Student: The target is Stage V sporulation protein S: MEAINGDKQVLRCKSSTDANKLAGSIHSTYQSNPTKDLFLRVIGAGALNQATKAVIISNKFFAKKGIVLAMQPSFQDTEDKTTVIELKVLFIRN

The starting antibody Fv, with its heavy (H:) and light (L:) chains each numbered sequentially, is: VH: QVQLQQSGPGLVKPSGTLSLTCAVSGASITSGAWWSWVRQSPGRGLEWIGGIYYDGYTLYSPSLKSRVTMSVDQPKNQFSLHLTSVTAADTAVYYCARDYRGFDYWGQGTLVTVSS VL: DIQLTQSPSSLSVSVGDRVTITCRASQAIYYYLAWYQQKPGKAPKLLLYADNTLQSGVPSRFSGSGSGTDFTLTISSLQPEDFATYYCQHDDFKSFFGGGTKVEIK

Structure prediction before any mutation:
Amino acid sequence: MEAINGDKQVLRCKSSTDANKLAGSIHSTYQSNPTKDLFLRVIGAGALNQATKAVIISNKFFAKKGIVLAMQPSFQDTEDKTTVIELKVLFIRN
Amino acid sequence: QVQLQQSGPGLVKPSGTLSLTCAVSGASITSGAWWSWVRQSPGRGLEWIGGIYYDGYTLYSPSLKSRVTMSVDQPKNQFSLHLTSVTAADTAVYYCARDYRGFDYWGQGTLVTVSS
Amino acid sequence: DIQLTQSPSSLSVSVGDRVTITCRASQAIYYYLAWYQQKPGKAPKLLLYADNTLQSGVPSRFSGSGSGTDFTLTISSLQPEDFATYYCQHDDFKSFFGGGTKVEIK
């Protein structure tokens, strides 16, 4: 999983994605670049389910740091004209 | 005031199971903290055993994960540790702790001796 | 997995001394180092978390510094109640403790 551009980071998610590993990637990406926007890109219901689970798991890890995770969904078009869902991960300090 | 009260036997036979419970008062176990167990053997430092979130999601120390289980009893506001197949090397003082921006509250400690 | 190495393993010091304890991590860690004080027969007490944030109720003579792999706990002027063993901890997904530093009277 890798960033698409310099001020936006995109992690791709498939229906086969391990939600625990994706949660780890969300955490390490935030630690490395806490000011950059983070998006989870999904195609189809299975991928959406795994991305949602990853955010649920990440939320537990961030809770003890006083941070709550939320998702802001959007439609995005890819270079090959495929419409996908991107979930912007919001890191909210309490 | 948050308090963690430990209970459980202080003597366990070799190859048996060490079982401890930590009762939480002054805070809810669902408060968004993690609930952890740590042990300390004589002459050794502190060793993290594992942590549990109130929904049952666990993380365990890599060195102990094959023998450790933890659980939460939300109605009783308690969490528990089970360590199987114990040997003399598991003799230690065991602590429960709340993990929220560090381990900010600790139980009083329980000396568990593994001996026939 | 993170291994933490504390040095020195023990110190002999006098009241009023400036005390420095180091903690070295086997790989870079960010924002999740904590420090604890433990007196005999008692549970550890949290002093600092998130590298250098002082826990409520802890005296300001305690401070933390460092980043990456090298971290330091400093007691600016040792008081009689500060004779204890001190532990560093990496408290992230999983948790790992240093081996401890015993601070004792000279």
């Amino acid at each position: 999983m890798e960033a698409i551009n310099g001020d936006k980071q995109v992690l791709r998610c498939k229906s086969s994605t391990d939600a625990n590993k994706l949660a780890g990637s969300i955490h390490s990406t935030y630690q490395s670049n806490p000011t950059k926007d983070l998006f989870l890109r999904v195609i189809g219901a299975g991928a959406l389910n795994q991305a949602t689970k990853a955010v649920i798991i990440s939320n537990k890890f961030f809770a003890k740091k006083g941070i709550v995770l939320a998702m802001q969904p959007s439609f995005q078009d890819t270079e090959d004209k495929t419409t996908v869902i991107e979930l912007k991960v919001l890191f909210i300090r309490n | 005031q948050v308090q963690l009260q430990q209970s459980g036997p202080g003597l366990v036979k070799p190859s048996g199971t060490l079982s401890l419970t930590c009762a939480v008062s002054g805070a809810s176990i669902t408060s968004g903290a993690w609930w952890s167990w740590v042990r300390q053997s004589p002459g050794r430092g502190l060793e993290w055993i594992g942590g549990i979130y109130y929904d049952g999601y666990t993380l365990y120390s890599p060195s102990l994960k094959s023998r450790v289980t933890m659980s939460v009893d939300q109605p009783k506001n308690q969490f528990s540790l089970h360590l199987t197949s114990v040997t003399a090397a598991d003799t230690a003082v065991y602590y429960c702790a709340r993990d929220y921006r560090g381990f900010d509250y600790w139980g009083q400690g329980t000396l568990v001796t593994v001996s026939s | 997995d993170i291994q933490l190495t504390q040095s020195p393993s023990s110190l002999s010091v006098s009241v009023g001394d400036r005390v420095t304890i180091t903690c070295r991590a086997s790989q870079a860690i960010y924002y999740y180092l904590a420090w604890y004080q433990q007196k005999p027969g008692k549970a550890p007490k949290l002093l600092l978390y998130a590298d250098n944030t002082l826990q409520s109720g802890v005296p300001s003579r305690f401070s933390g510094s460092g980043s990456g792999t090298d971290f330091t706990l400093t007691i600016s002027s040792l008081q009689p109640e500060d004779f204890a063993t001190y532990y560093c901890q990496h408290d992230d997904f999983k948790s790992f403790f240093g081996g401890g530093t015993k601070v004792e009277i000279k």

Tutor: Every structure and binding effect we discuss is a computed prediction, not a measurement.

Student: Does H:Arg101Tyr together with L:Asp92Lys hurt binding?

Tutor: Yes, it hurts predicted binding badly. In the starting design, H:Arg101 in CDR-H3 forms a backbone-to-backbone hydrogen bond with the target's Lys64 and rests against its Lys65. L:Asp92 in CDR-L3 hydrogen-bonds to the target's His27 and, through its backbone, to Lys64. The mutant has no reliable pose. A new positive charge near those lysines may be repelled, but neither mutation can be blamed alone.

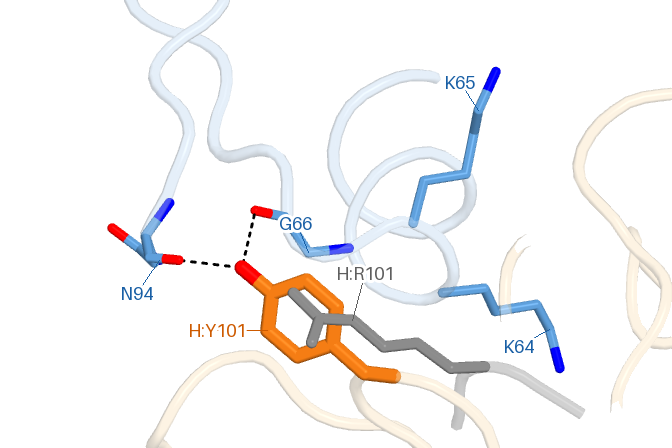
H:Arg101Tyr, with the old side chain in gray, the new one in orange, and target residues Lys64, Lys65, Gly66 and Asn94 in blue. The close-ups each come from a single predicted structure, whose polar contacts are dashed; some don't hold up in repeat predictions, and the text doesn't count them.

Student: Compare H:Asp99Leu with the starting design: which binds more tightly?

Tutor: The starting design is predicted to. H:Asp99 in CDR-H3 lies against the target's Lys64 and forms a salt bridge with it. Leucine still touches that lysine but cannot pair with its charge, which probably explains the loss. H:Tyr100 also loses contact with target Lys64, and L:Tyr32 with target His27. New contacts with the target's Lys65 and Gly66 apparently do not compensate.

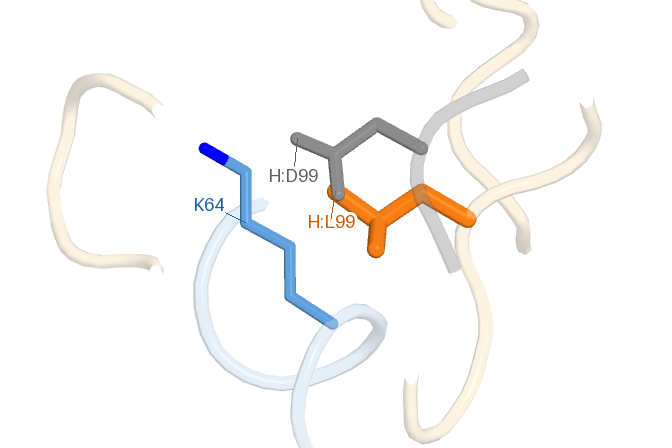
H:Asp99Leu beside the target's Lys64.

Student: How would H:Asp55Asn change the interaction?

Tutor: It would be expected to weaken it greatly. H:Asp55 in CDR-H2 forms a salt bridge with the target's Lys60, and the mutant cannot be placed with confidence. Asparagine has nearly the same shape as aspartate but is neutral, so the negative charge seems to be what matters.

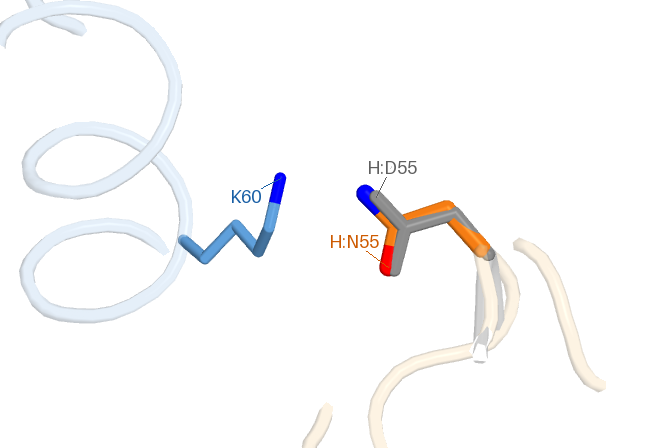
H:Asp55Asn near the target's Lys60, with the mutant laid onto the earlier design's pose.

Student: Up, down or flat: how does L:Tyr32Arg with L:Asp92Thr affect binding?

Tutor: Down, by prediction. L:Tyr32 in CDR-L1 sits against the target's His27, Gln31 and Lys65, and both it and L:Asp92 hydrogen-bond to that histidine. No dependable pose emerges for the mutant. Replacing a ring with a positive side chain while removing an acid plausibly suits this lysine-rich surface poorly, though the two effects cannot be separated.

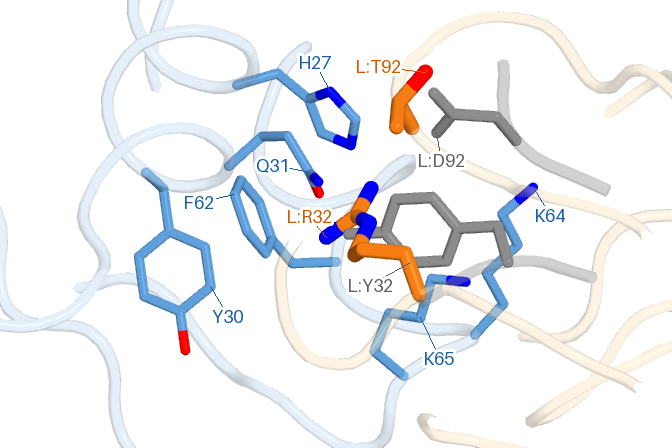
L:Tyr32Arg and L:Asp92Thr with target residues including His27, Gln31, Lys64 and Lys65.

Student: Good or bad for binding: H:Arg101Phe with L:Phe93Leu?

Tutor: Bad, as modelled. H:Phe101 touches the target's Lys65, Gly66 and Asn94 but lacks the backbone bond to Lys64. In CDR-L3, the smaller L:Leu93 keeps contact with target His27 and Phe61, loses Gly24, and gains a backbone hydrogen bond to Lys64. L:Asp92 gains a salt bridge to target Lys65, but H:Trp34 and H:Leu59 come away from target Phe61, and H:Tyr57 loses its bond to target Asn20. Either mutation could be responsible.

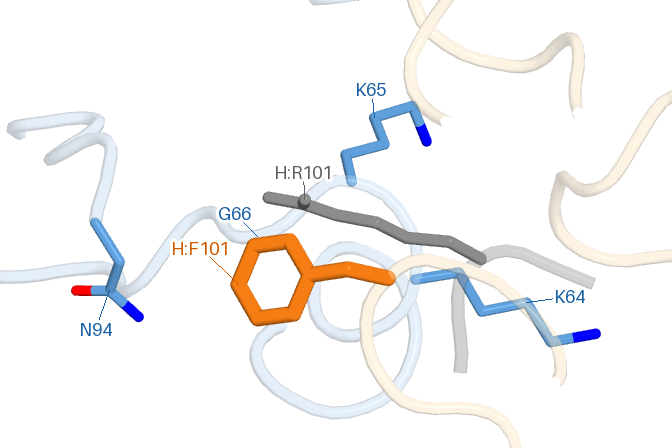
H:Arg101Phe among the target's Lys64, Lys65, Gly66 and Asn94.

Student: Does combining H:Asp99Tyr and H:Tyr100Lys hurt binding?

Tutor: Yes, the computed loss is large. Both original CDR-H3 residues lie against the target's Lys64. The mutant removes the acid paired with that lysine and adds a positive charge next door. An electrostatic mismatch is a reasonable guess, although there is no trustworthy pose to check it against.

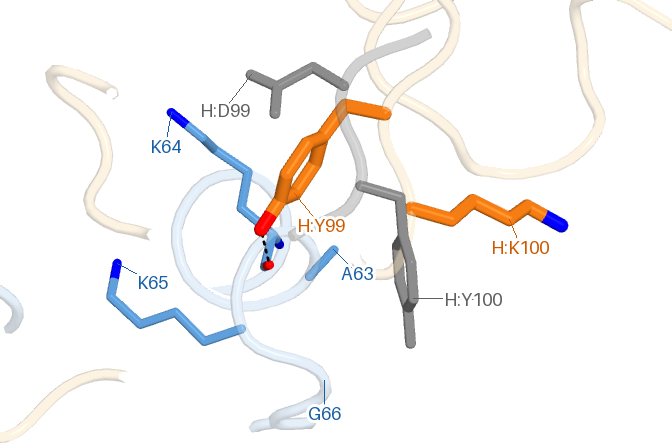
H:Asp99Tyr and H:Tyr100Lys with the target's Ala63, Lys64, Lys65 and Gly66.

Student: Which binds more tightly, the H:Tyr57Asp mutant or the best design so far?

Tutor: The best so far, still the starting design, by a wide predicted margin. H:Tyr57 in CDR-H2 hydrogen-bonds to the target's Asn20 and covers its Ile57, Lys60 and Phe61. The mutant's placement is uncertain. An acid near target Lys60 might look attractive, but aspartate probably cannot replace a broad ring against largely nonpolar neighbours.

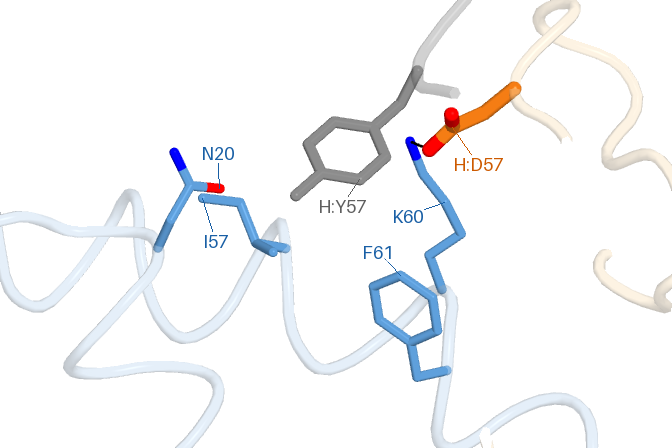
H:Tyr57Asp with the target's Asn20, Ile57, Lys60 and Phe61.

Student: How would H:Gly32Asp with L:Asp51Ala change the interaction?

Tutor: It is predicted to strengthen it, so both mutations carry forward. H:Gly32 in CDR-H1 only grazes the target's Ala63 and Lys64, whereas aspartate settles against Ala63. Position L:51 in CDR-L2 makes no lasting target contact with either side chain. Elsewhere, L:Asp92 gains a salt bridge to target Lys65, L:Asp91 loses its backbone bond to that lysine, and L:Tyr32 leaves target His27. The added packing and salt bridge may help, but neither mutation is tested alone.

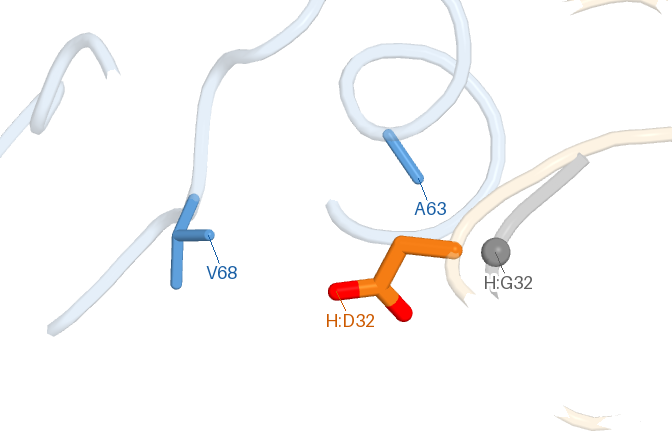
H:Gly32Asp with the target's Ala63 and Val68.

Student: Is binding up, down or flat with L:Asp91Gln?

Tutor: Up in the prediction, and this becomes the best design so far. L:Asp91 in CDR-L3 forms a salt bridge with the target's Lys64. The longer, neutral glutamine instead hydrogen-bonds to that lysine's backbone, while its own backbone bonds to target Lys65. CDR-H3 also engages differently: H:Tyr100 reaches target Ala63 and Asn94, and H:Arg101 makes a backbone bond to Ala63. These gains seem to outweigh the lost salt bridge, along with lost packing by H:Asp32 on target Ala63 and by H:Trp34 and H:Leu59 on target Phe61.

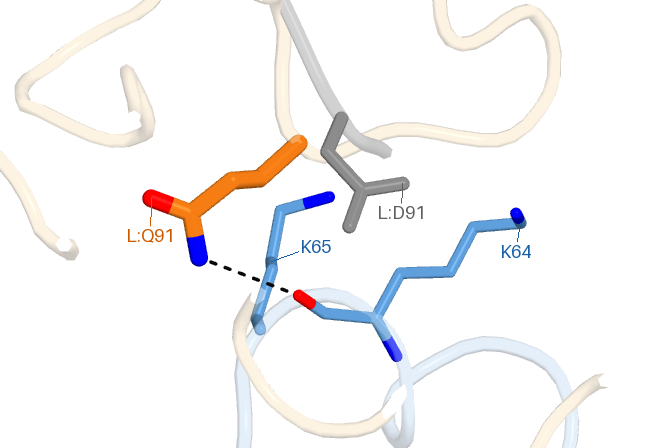
L:Asp91Gln near the target's Lys64 and Lys65, with the old binder laid onto the new pose.

Student: Is L:Tyr30Arg with L:Tyr49Phe good or bad for binding?

Tutor: Neither, according to the prediction, so the pair is not kept. Position L:30 in CDR-L1 leans on the target's Pro34 as either tyrosine or arginine. Framework position L:49 only brushes target Asn94, with or without its hydroxyl. Some contacts elsewhere drop out, including the backbone bond from L:Gln91 to target Lys65, without an evident cost.

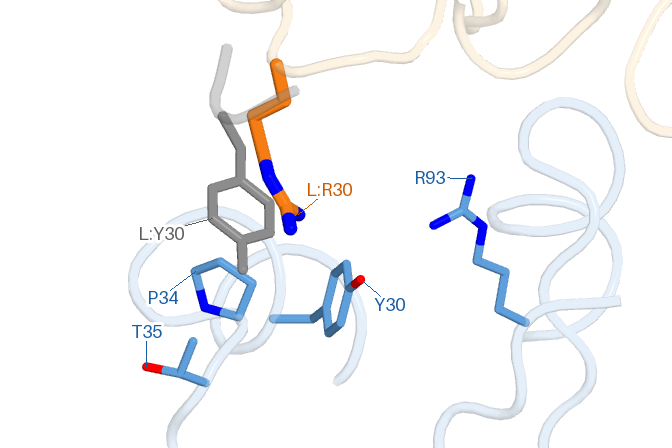
L:Tyr30Arg with the target's Tyr30, Pro34, Thr35 and Arg93.

Student: Does H:Arg101Gly hurt binding?

Tutor: Yes, modelled binding is weaker. In the best design so far, H:Arg101 lies against the target's Gly66 and hydrogen-bonds to the backbones of its Ala63 and Asn94. Glycine keeps the Ala63 bond and adds one to target Lys64, but the Gly66 and Asn94 contacts go. H:Tyr100 also trades its bond to target Asn94 for one to Gly66. The arginine's reach appears to supply something that backbone bonds do not replace.

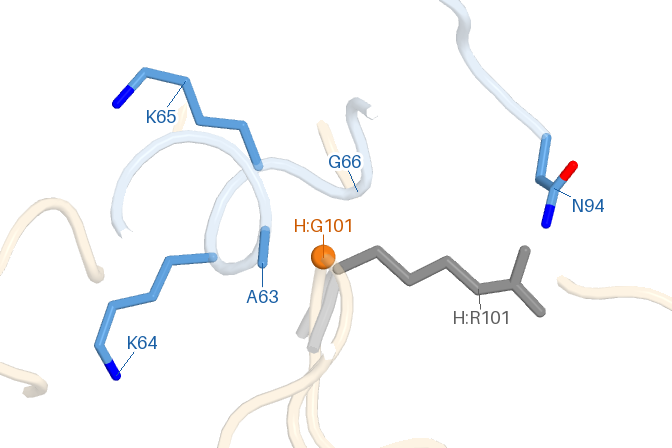
H:Arg101Gly with the target's Ala63 through Gly66 and Asn94.

Student: Compare H:Asp55Gln plus H:Arg101Ser with the best design so far: which binds more tightly?

Tutor: The best design so far is expected to bind much more tightly. H:Gln55 loses the salt bridge to target Lys60 and finds no stable partner. The binder adopts a different pose, with H:Ser101 merely skimming the target's Lys14 and Ser16. Both positions are sensitive when changed alone, so both mutations may contribute.

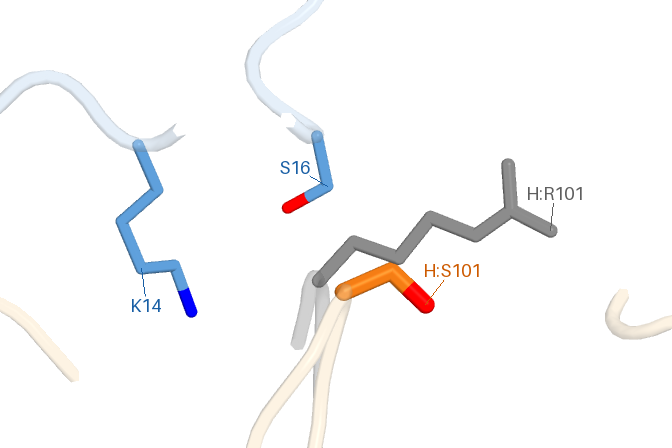
H:Arg101Ser near the target's Lys14 and Ser16, with the old binder laid onto the new pose.

Student: How would L:Tyr31Ile with L:Phe93Leu change the interaction?

Tutor: It would strengthen it, as computed, and both mutations are kept. L:Tyr31 in CDR-L1 lies against the target's Arg93 and hydrogen-bonds to it, while isoleucine hardly reaches it. L:Leu93 touches target His27 and Phe61 just as phenylalanine does. These contacts do not explain the gain. L:Phe93Leu also appears in an earlier losing pair, so we cannot credit it alone.

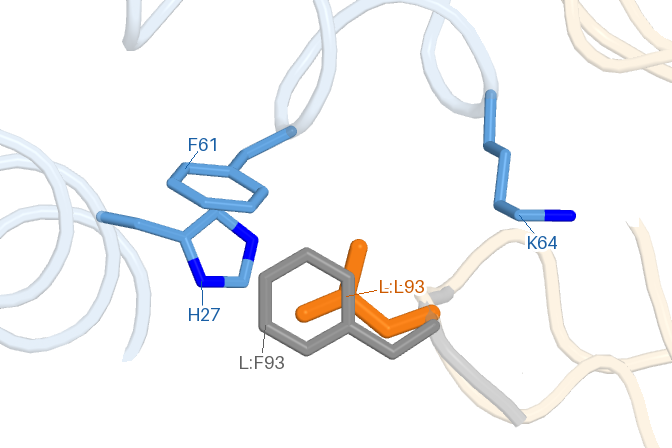
L:Phe93Leu with the target's His27, Phe61 and Lys64.

Student: Up, down or flat for L:Gln91Asp with L:Lys94Pro?

Tutor: Predicted binding is flat, so neither is adopted. L:Asp91 regains its salt bridge to the target's Lys64 and makes a backbone bond to it, but the bond to target Lys65 goes. Position L:94 has no persistent target contact either way. H:Tyr100 shifts from target Ala63, Gly66 and Asn94 back to Lys64. Since glutamine is favored in the earlier single mutant, the proline or the intervening mutations may offset this reversal.

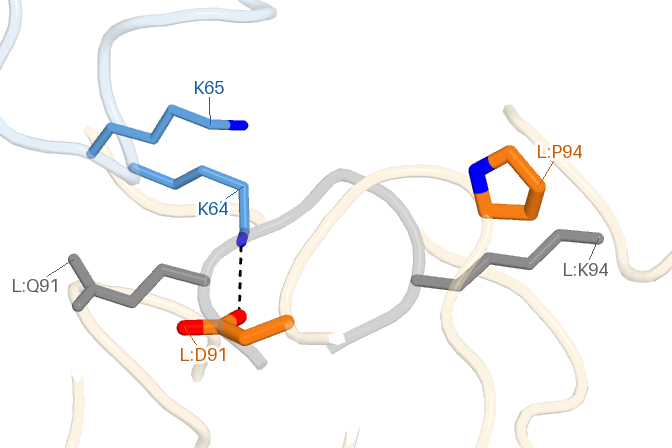
L:Gln91Asp and L:Lys94Pro with the target's Lys64 and Lys65.

Student: Good or bad for binding: H:Gly102Ser?

Tutor: Bad, the prediction says, so glycine stays. Either residue at this CDR-H3 position scarcely meets the target's Lys64, suggesting an indirect effect, perhaps on loop shape. H:Asp99 loses packing against target Lys64, L:Tyr32 leaves target Ile67, and L:Gln91 loses its backbone bond to target Lys65. New contacts from H:Arg101 and L:Asp92 apparently fall short of replacing them.

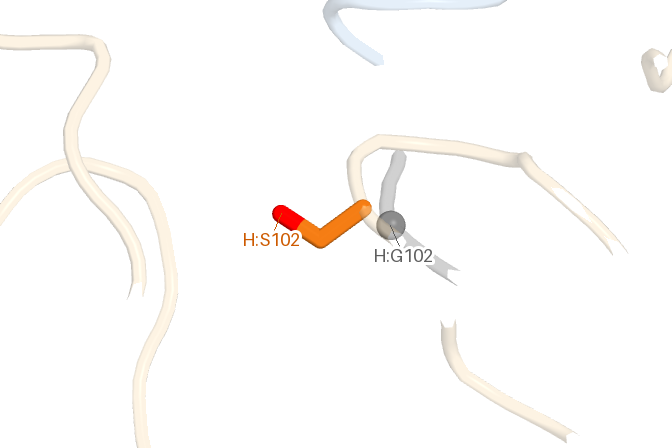
H:Gly102Ser, with no target residue close enough to be drawn.

Student: Which design is best overall?

Tutor: The one carrying H:Gly32Asp, L:Tyr31Ile, L:Asp51Ala, L:Asp91Gln and L:Phe93Leu. It has a confident pose and is predicted to bind far better than the starting design.

Its sequence is: VH: QVQLQQSGPGLVKPSGTLSLTCAVSGASITSDAWWSWVRQSPGRGLEWIGGIYYDGYTLYSPSLKSRVTMSVDQPKNQFSLHLTSVTAADTAVYYCARDYRGFDYWGQGTLVTVSS VL: DIQLTQSPSSLSVSVGDRVTITCRASQAIYIYLAWYQQKPGKAPKLLLYAANTLQSGVPSRFSGSGSGTDFTLTISSLQPEDFATYYCQHQDLKSFFGGGTKVEIK

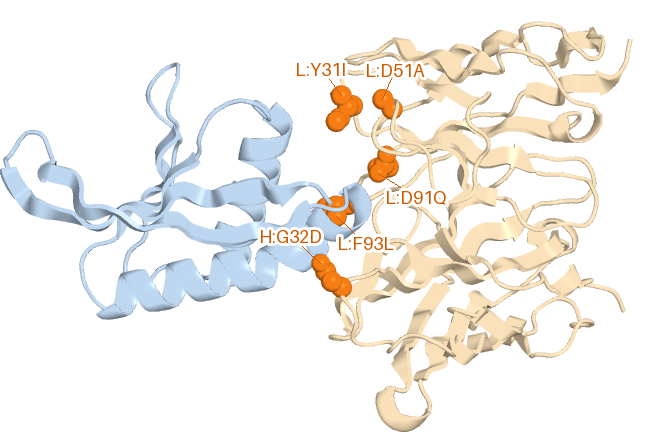
The whole final complex, with the target in pale blue, the binder in pale orange, and side chains that differ from the start as orange spheres.

Student: What does this target want from a binder?

Tutor: The predictions favor acids facing its lysines: H:Asp55 for Lys60, H:Asp99 for Lys64 and L:Asp92 for Lys65, though the last is never changed alone. More acid is not always better. At L:91, a neutral glutamine bonding to the target's backbone does at least as well as aspartate.

They also favor aromatic packing around those charges. H:Trp34, H:Tyr53 and H:Tyr57 surround target Lys60, while L:Tyr32 meets target Tyr30, Lys65 and Ile67. The long side chains of H:Tyr100 and H:Arg101 suit the surface around target Gly66 and Asn94, with glycine preferred over serine at H:102. A hydrophobic residue at L:93 covers target His27 and Phe61.

The predictions argue against neutralizing H:Asp55 or H:Asp99, replacing the ring of H:Tyr57 with an acid, or removing the side chain of H:Arg101. Less certainly, since the evidence comes from paired mutations, they also disfavor new positive charges near the target's Lys64 and Lys65.